# Tuning a nanobody against a Nonomuraea DNA ligase

The target was an ATP-dependent DNA ligase from Nonomuraea, possibly a single domain of it, and the binder was a 125-residue nanobody.

Target sequence: MKNLTAREIVVGGWKPGKGRRSGGIGSLVMGVFTPDGLTYVGHVGTGFTDADLEELHDLLGPLEVGHSPFTHPVPWRNRWVRPDLVGEVAYTMWTDERRLRHPVWRRLRPDKLPAEVTL

Starting design: QVQLVESGGGSVQAGGSLRLSCAASGSTYTIGTAGWFRQAPGKEREGVAALYKIINKRYYADSVKGRFTVSLDNAKNTVYLQMNSLKPEDTALYYCAALATPPDGDEVPGYIWYWGQGTQVTVSA

Predicted structure:
Amino acid sequence: MKNLTAREIVVGGWKPGKGRRSGGIGSLVMGVFTPDGLTYVGHVGTGFTDADLEELHDLLGPLEVGHSPFTHPVPWRNRWVRPDLVGEVAYTMWTDERRLRHPVWRRLRPDKLPAEVTL
Amino acid sequence: QVQLVESGGGSVQAGGSLRLSCAASGSTYTIGTAGWFRQAPGKEREGVAALYKIINKRYYADSVKGRFTVSLDNAKNTVYLQMNSLKPEDTALYYCAALATPPDGDEVPGYIWYWGQGTQVTVSA
């Protein structure tokens, strides 16, 4: 039996999709805040409805920035955004490298400030 | 360093109004995202209202919708919470929090959340 946990994450960027999603969002770059800033905890690339992707597209455009908002290097080529958006993901566990394993997107959390999203 | 200072708290009868202020001082940082939180004795801190300047969105807890309004005065780097039709259940210590964007320059930008010390709101029946 697979047990899933839910938690909030901050959106710090996105990675373009491939194949049928070419030109749109393939995954979101997730973070949590620590005293030193925004800490990367993985990418989430599944669980999005078409409505989710449309909403995210509209919100992420105005938030784009030219530099990573994360304290440490993040893998892959990503588009960076100001870390204003909070989302909720389901996941199986934390890895030893402080990544969320098997993350699945659930929803935006406009009721949560990014400052609340910590380890 | 950015410092956030809340003011405007106090005691008021049910049905009354208060306006809280949260001023950023000692800083060249610009506020872009801010929110108000409250904590009553023995309870967990809860989010009350949030303002996301860049995407032009405001959010309110269900318990305060229609009664509270959050706003930002960019020139004064001050966030406000207008609280109308106050109820005894609104009694709490109110905190502001803000994400300050560092000024442009040679330094690497950081995204740090700042919190105020809080201002007491007491609403009597």

Residues are numbered sequentially along each chain, not by an antibody scheme. All structures and binding changes here were computed, not measured.

The starting design sat across a surface of loops and short helices. From the binder's CDR2, I54, I55 and K57 lay along the target helix bearing L59, P62 and L63, while Y52 and Y59 met target D84 and the P110–L113 loop. CDR1 contributed a hydrogen bond from T33 to target D84. CDR3 reached target F33, P69, R82, P83 and L113–A115, and framework residues F37 and W115 rested on the target's L113–E116 stretch.

Each trial mutated one binder residue in the baseline, the best design up to that point.

## Trial 1: K57R

K57, in CDR2, packed against target L59. The predicted affinity with K57R exceeded that of the starting design, and the variant became the baseline. Arginine kept the L59 contact and added no steady new one. Its longer reach may have suited nearby target E55, though the contacts did not establish that here.

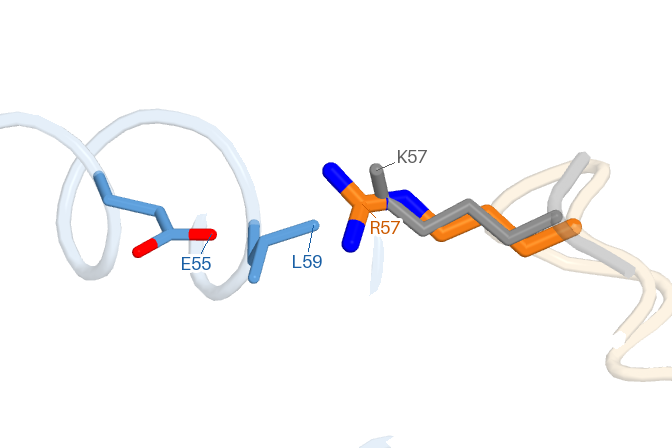
K57R beside target E55 and L59, with the old side chain gray, the new one orange and target residues blue. Dashes in these pictures mark polar contacts in a single prediction; a bond that most other predictions lack is treated as absent in the text.

## Trial 2: T33R

T33, in CDR1, touched target D84 and hydrogen-bonded to it. T33R was judged likely to be detrimental to binding and was dropped. The arginine bonded to the backbone of target D84 and K112 and lay against L113 and P114, but formed no salt bridge. A long, charged side chain probably fitted this spot less comfortably than a compact hydroxyl.

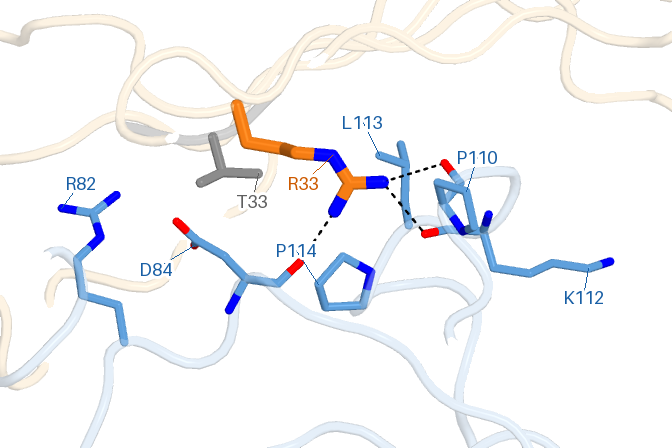
T33R with target R82, D84, P110 and K112–P114.

## Trial 3: I112K

I112, in CDR3, had no consistent contact with the target. With I112K, binding was expected to stay about level, so the baseline stood. The lysine only grazed target D36 and G37, presumably too loosely for the opposite charges to matter.

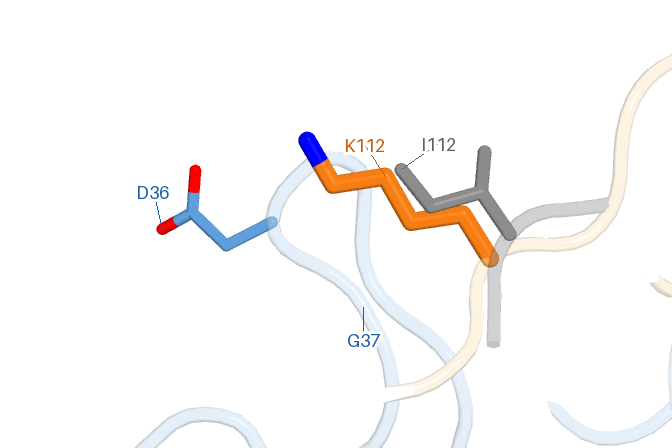
I112K near target D36 and G37.

## Trial 4: Y111I

Y111, in CDR3, packed against target P69, R82 and P83. For Y111I, the prediction was greatly weakened binding, and isoleucine was discarded. The variant could not be placed reliably on the target. Aromatic rings stack well on prolines, and a branched aliphatic group likely could not replace that flat face.

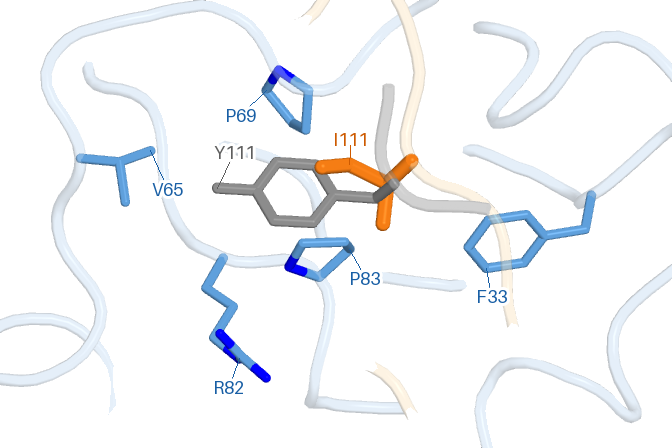
Y111I with target F33, V65, P69, R82 and P83.

## Trial 5: Y111Q

The same tyrosine, lying on target P69, R82 and P83, was next changed to glutamine. With Y111Q, the binder was predicted to bind far worse, and tyrosine stayed. Again no dependable binding orientation emerged. Glutamine can hydrogen-bond, but offers little nonpolar surface to cover prolines.

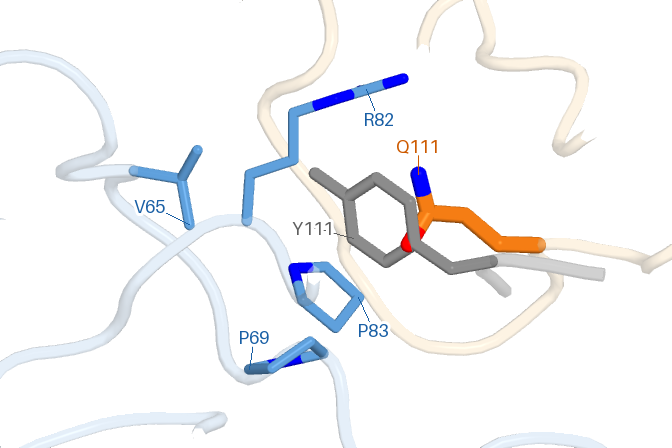
Y111Q, laid onto the earlier design's pose, with target V65, P69, R82 and P83.

## Trial 6: Y111P

Proline then replaced Y111 opposite target P69, R82 and P83. Swapping it in left a much weaker predicted binder, which was set aside. Its position on the target was uncertain too. Proline lacks tyrosine's reach and may also have distorted the CDR3 backbone.

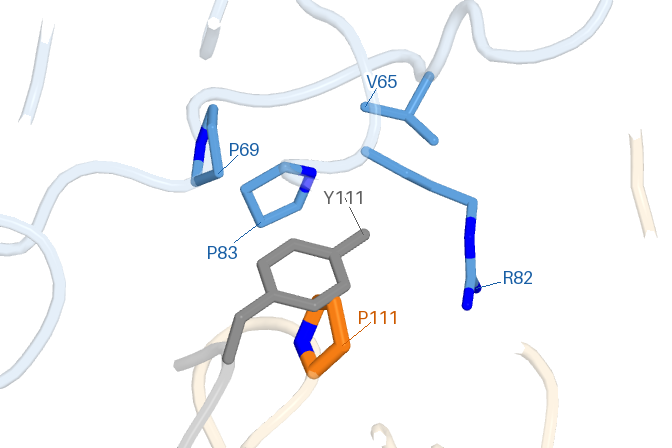
Y111P with target V65, P69, R82 and P83.

## Trial 7: Y59V

Y59, in CDR2, rested on target P110. The computed affinity with Y59V roughly equalled the baseline's, and tyrosine was retained. Valine touched target D111 instead. Elsewhere, binder T33 and the G47 backbone gained hydrogen bonds to target R82 and E116, respectively, and binder F37 took over from W115 against target A115. These shifts may have offset the loss of the ring.

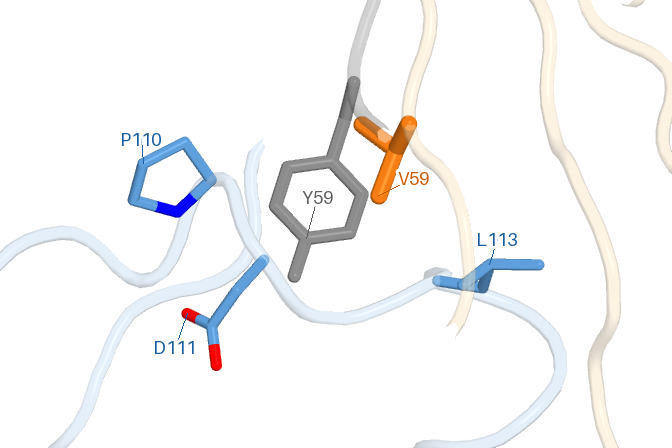
Y59V with target P110, D111 and L113.

## Trial 8: T101D

T101, in CDR3, had hydrogen-bonded to target R82 at the start but held no steady contact in this baseline. T101D was predicted to be strongly beneficial for binding and became the baseline, alongside K57R. The aspartate packed against R82 and formed a salt bridge with it, while binder T33 gained a hydrogen bond to the same arginine. The charge pair probably held that flexible side chain where both could engage it.

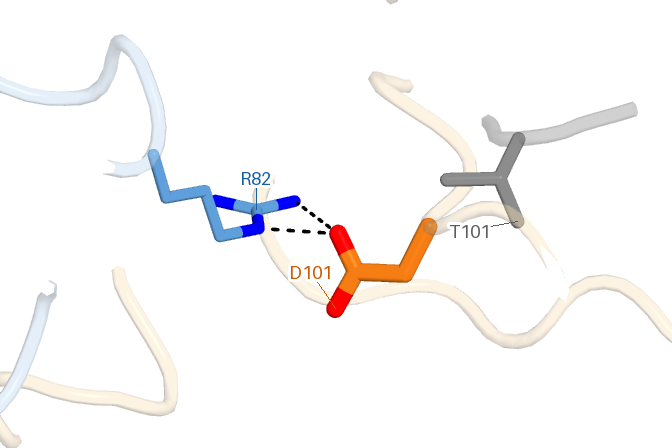
T101D beside target R82.

## Trial 9: L99I

L99, in CDR3, brushed target R82, P83 and D84. With L99I, binding was expected to fall sharply, so leucine stayed. Isoleucine kept only a faint contact with R82. Such light contacts hardly explained so large an effect; branching next to the backbone may have disturbed the loop carrying D101.

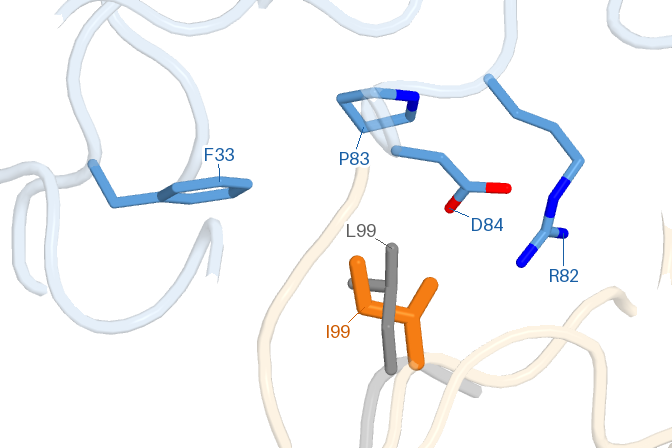
L99I with target F33, R82, P83 and D84.

## Trial 10: Y111H

Y111 still covered target P69, R82 and P83 when histidine was tried. The prediction for Y111H was much weaker binding, and it was not kept. Histidine merely skimmed target F33 and P69, although binder I54 gained contact with R82. Aromaticity alone seemed insufficient, perhaps because this smaller, more polar ring could not span the patch.

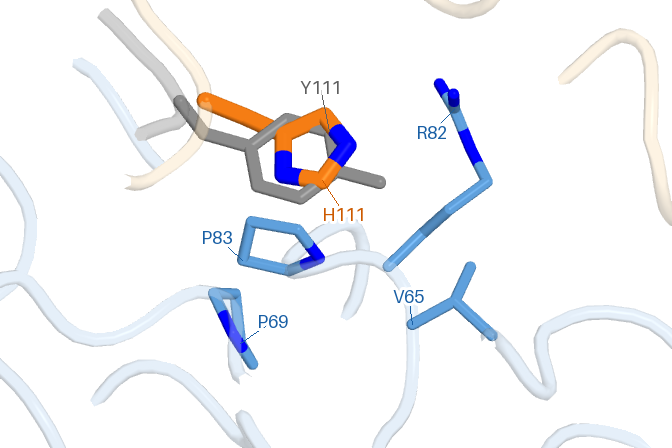
Y111H with target V65, P69, R82 and P83.

## Trial 11: W113I

W113, in CDR3, lay against target F33, P114 and A115. With W113I, the binder was predicted to bind worse, and the baseline held. Isoleucine reached the same residues, and binder L99 and Y111 also came against F33. The smaller side chain probably covered this hydrophobic surface less fully than the indole had.

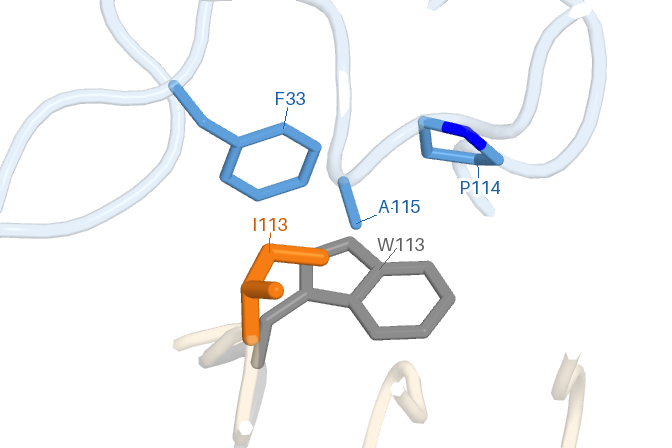
W113I with target F33, P114 and A115.

## Trial 12: K53L

K53, in CDR2, made no lasting contact with the target. Swapping in leucine left a weaker predicted binder, so lysine remained. Leucine made no steady contact either, leaving the loss unexplained by the interface.

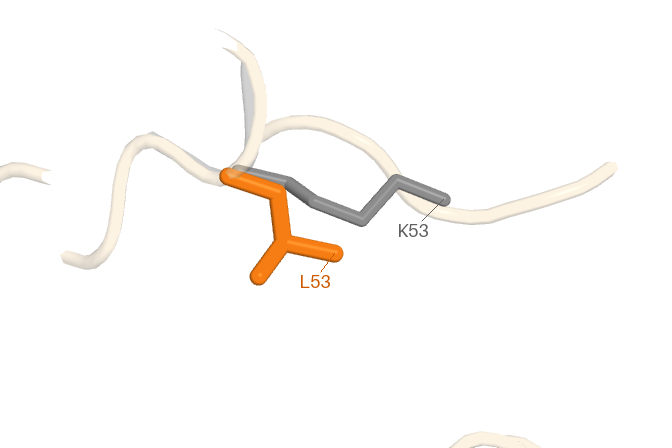
K53L, with no target residue close enough to be drawn.

## Trial 13: A100L

A100, between L99 and D101 in CDR3, had no steady target contact. The predicted affinity with A100L exceeded the baseline's, and it was carried forward with K57R and T101D. Leucine did not engage the target either. It may have steadied CDR3 from within, but the contacts offered no explanation.

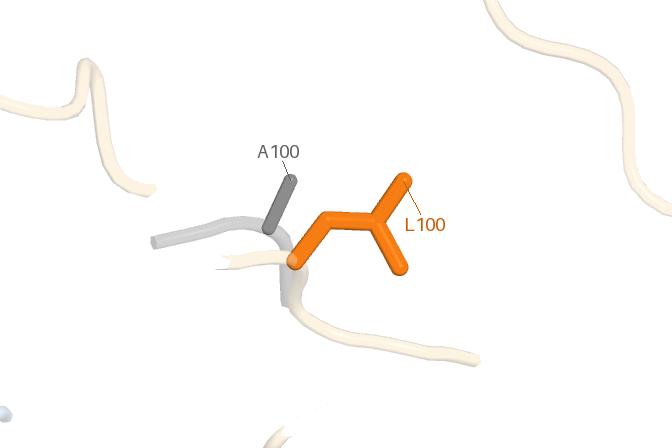
A100L, with no target residue near enough to be shown.

## Trial 14: D101T

D101 packed against target R82 and formed a salt bridge with it. Restoring threonine was predicted to be highly detrimental to binding, and aspartate stayed. Threonine hydrogen-bonded to R82, but the salt bridge disappeared, as did the bond from binder T33 to that arginine. This mirrored trial 8 and suggested that a neutral hydrogen bond could not replace the charge.

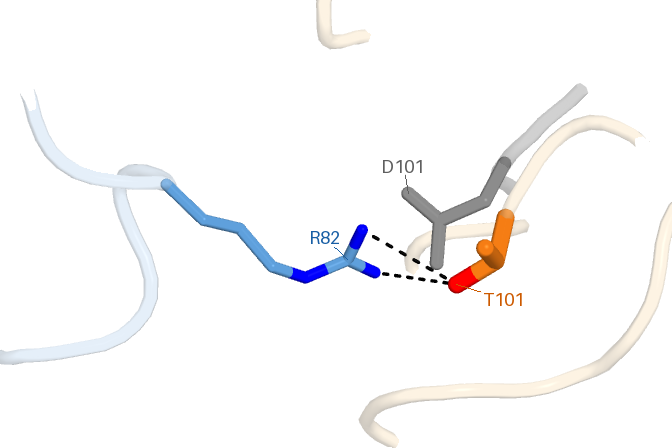
D101T beside target R82.

## Trial 15: W113I

In the current baseline, binder W113 touched target L113 as well as F33, P114 and A115. When W113I was tried here, binding was expected to decrease greatly, and tryptophan was kept. Isoleucine held the other contacts but missed L113. That may account for the steeper loss than in trial 11, and again pointed to a need for a broad side chain.

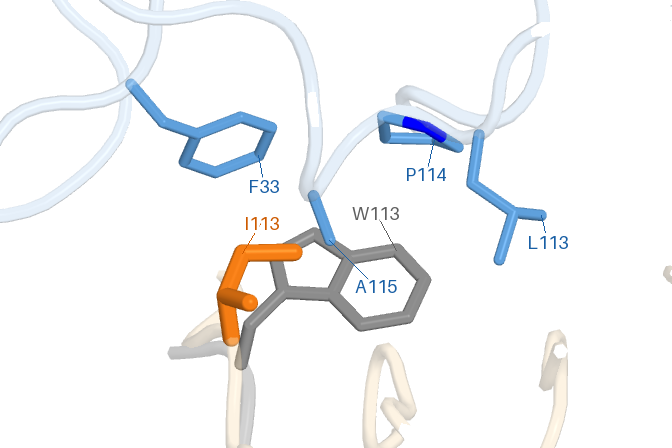
W113I with target F33, L113, P114 and A115.

## Trial 16: I55V

I55, in CDR2, packed on the target helix at L59 and L63. For I55V, the prediction was weakened binding, and the baseline stood. Valine touched both leucines but, being a carbon smaller, probably filled the space beside them less well.

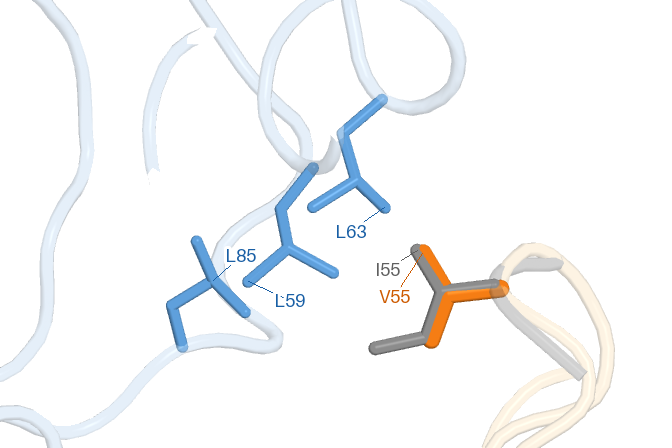
I55V with target L59, L63 and L85.

## Trial 17: I55L

The same isoleucine, against target L59 and L63, was then changed to leucine. With I55L, the binder was predicted to bind about equally well, so isoleucine remained. Leucine kept both contacts, although binder R57 lost its packing on L59 and the salt bridge it had by then formed with target E55. Taken with valine, this suggested that volume mattered more than branching here.

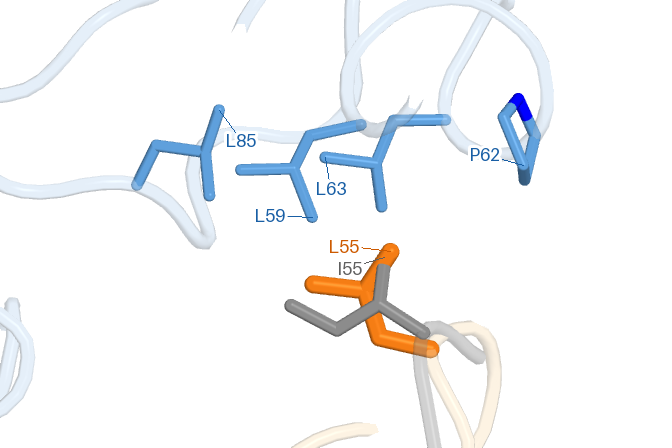
I55L with target L59, P62, L63 and L85.

## Trial 18: Y111R

Y111, still against target P69, R82 and P83, was mutated to arginine. The swap left a far weaker predicted binder and was not adopted. Arginine hydrogen-bonded to the backbone of target S68 and lay on P69, which binder P109 now touched too, but it lost R82 and P83. Like the other replacements, it apparently could not reproduce tyrosine's broad cover, and its charge may have been unwelcome near R82.

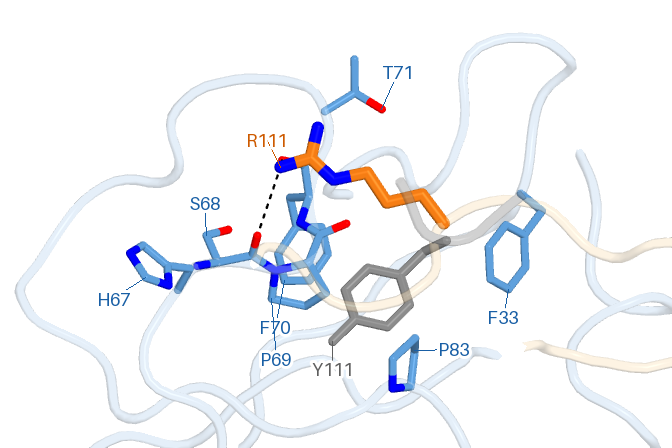
Y111R with target F33, H67–T71 and P83.

## The final design

The best design came from trial 13 and carried K57R, A100L and T101D. It was predicted to bind far better than the start, with a confidently modelled interface.

Final sequence: QVQLVESGGGSVQAGGSLRLSCAASGSTYTIGTAGWFRQAPGKEREGVAALYKIINRRYYADSVKGRFTVSLDNAKNTVYLQMNSLKPEDTALYYCAALLDPPDGDEVPGYIWYWGQGTQVTVSA

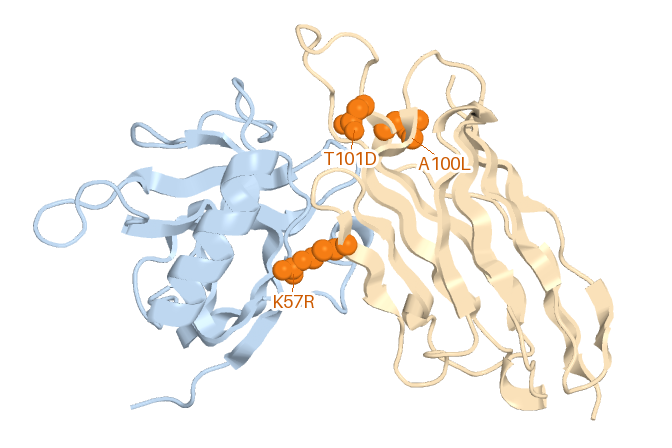
The whole final complex, with the target pale blue, the binder pale orange and the side chains that differ from the start as orange spheres.

## What this target wants from a binder

The predictions favored an acidic side chain facing target R82. Binder D101 supplied it, supported by hydrogen bonds from T33 and the L99 backbone. They also favored large aromatics in CDR3: Y111 over target P69, R82 and P83, and W113 across target F33 and L113–A115.

Along the target helix, the preference was for isoleucine or leucine at binder position 55, against L59 and L63, and arginine at 57, which ended up paired with E55. Away from direct contact, binder L100 and K53 were preferred for reasons that remained unclear, while positions 59 and 112 tolerated the substitutions tried.

The predictions argued against removing the charge at binder position 101, shrinking 55 or 113, putting arginine at 33 or isoleucine at 99, and replacing Y111 with anything lacking a large aromatic ring.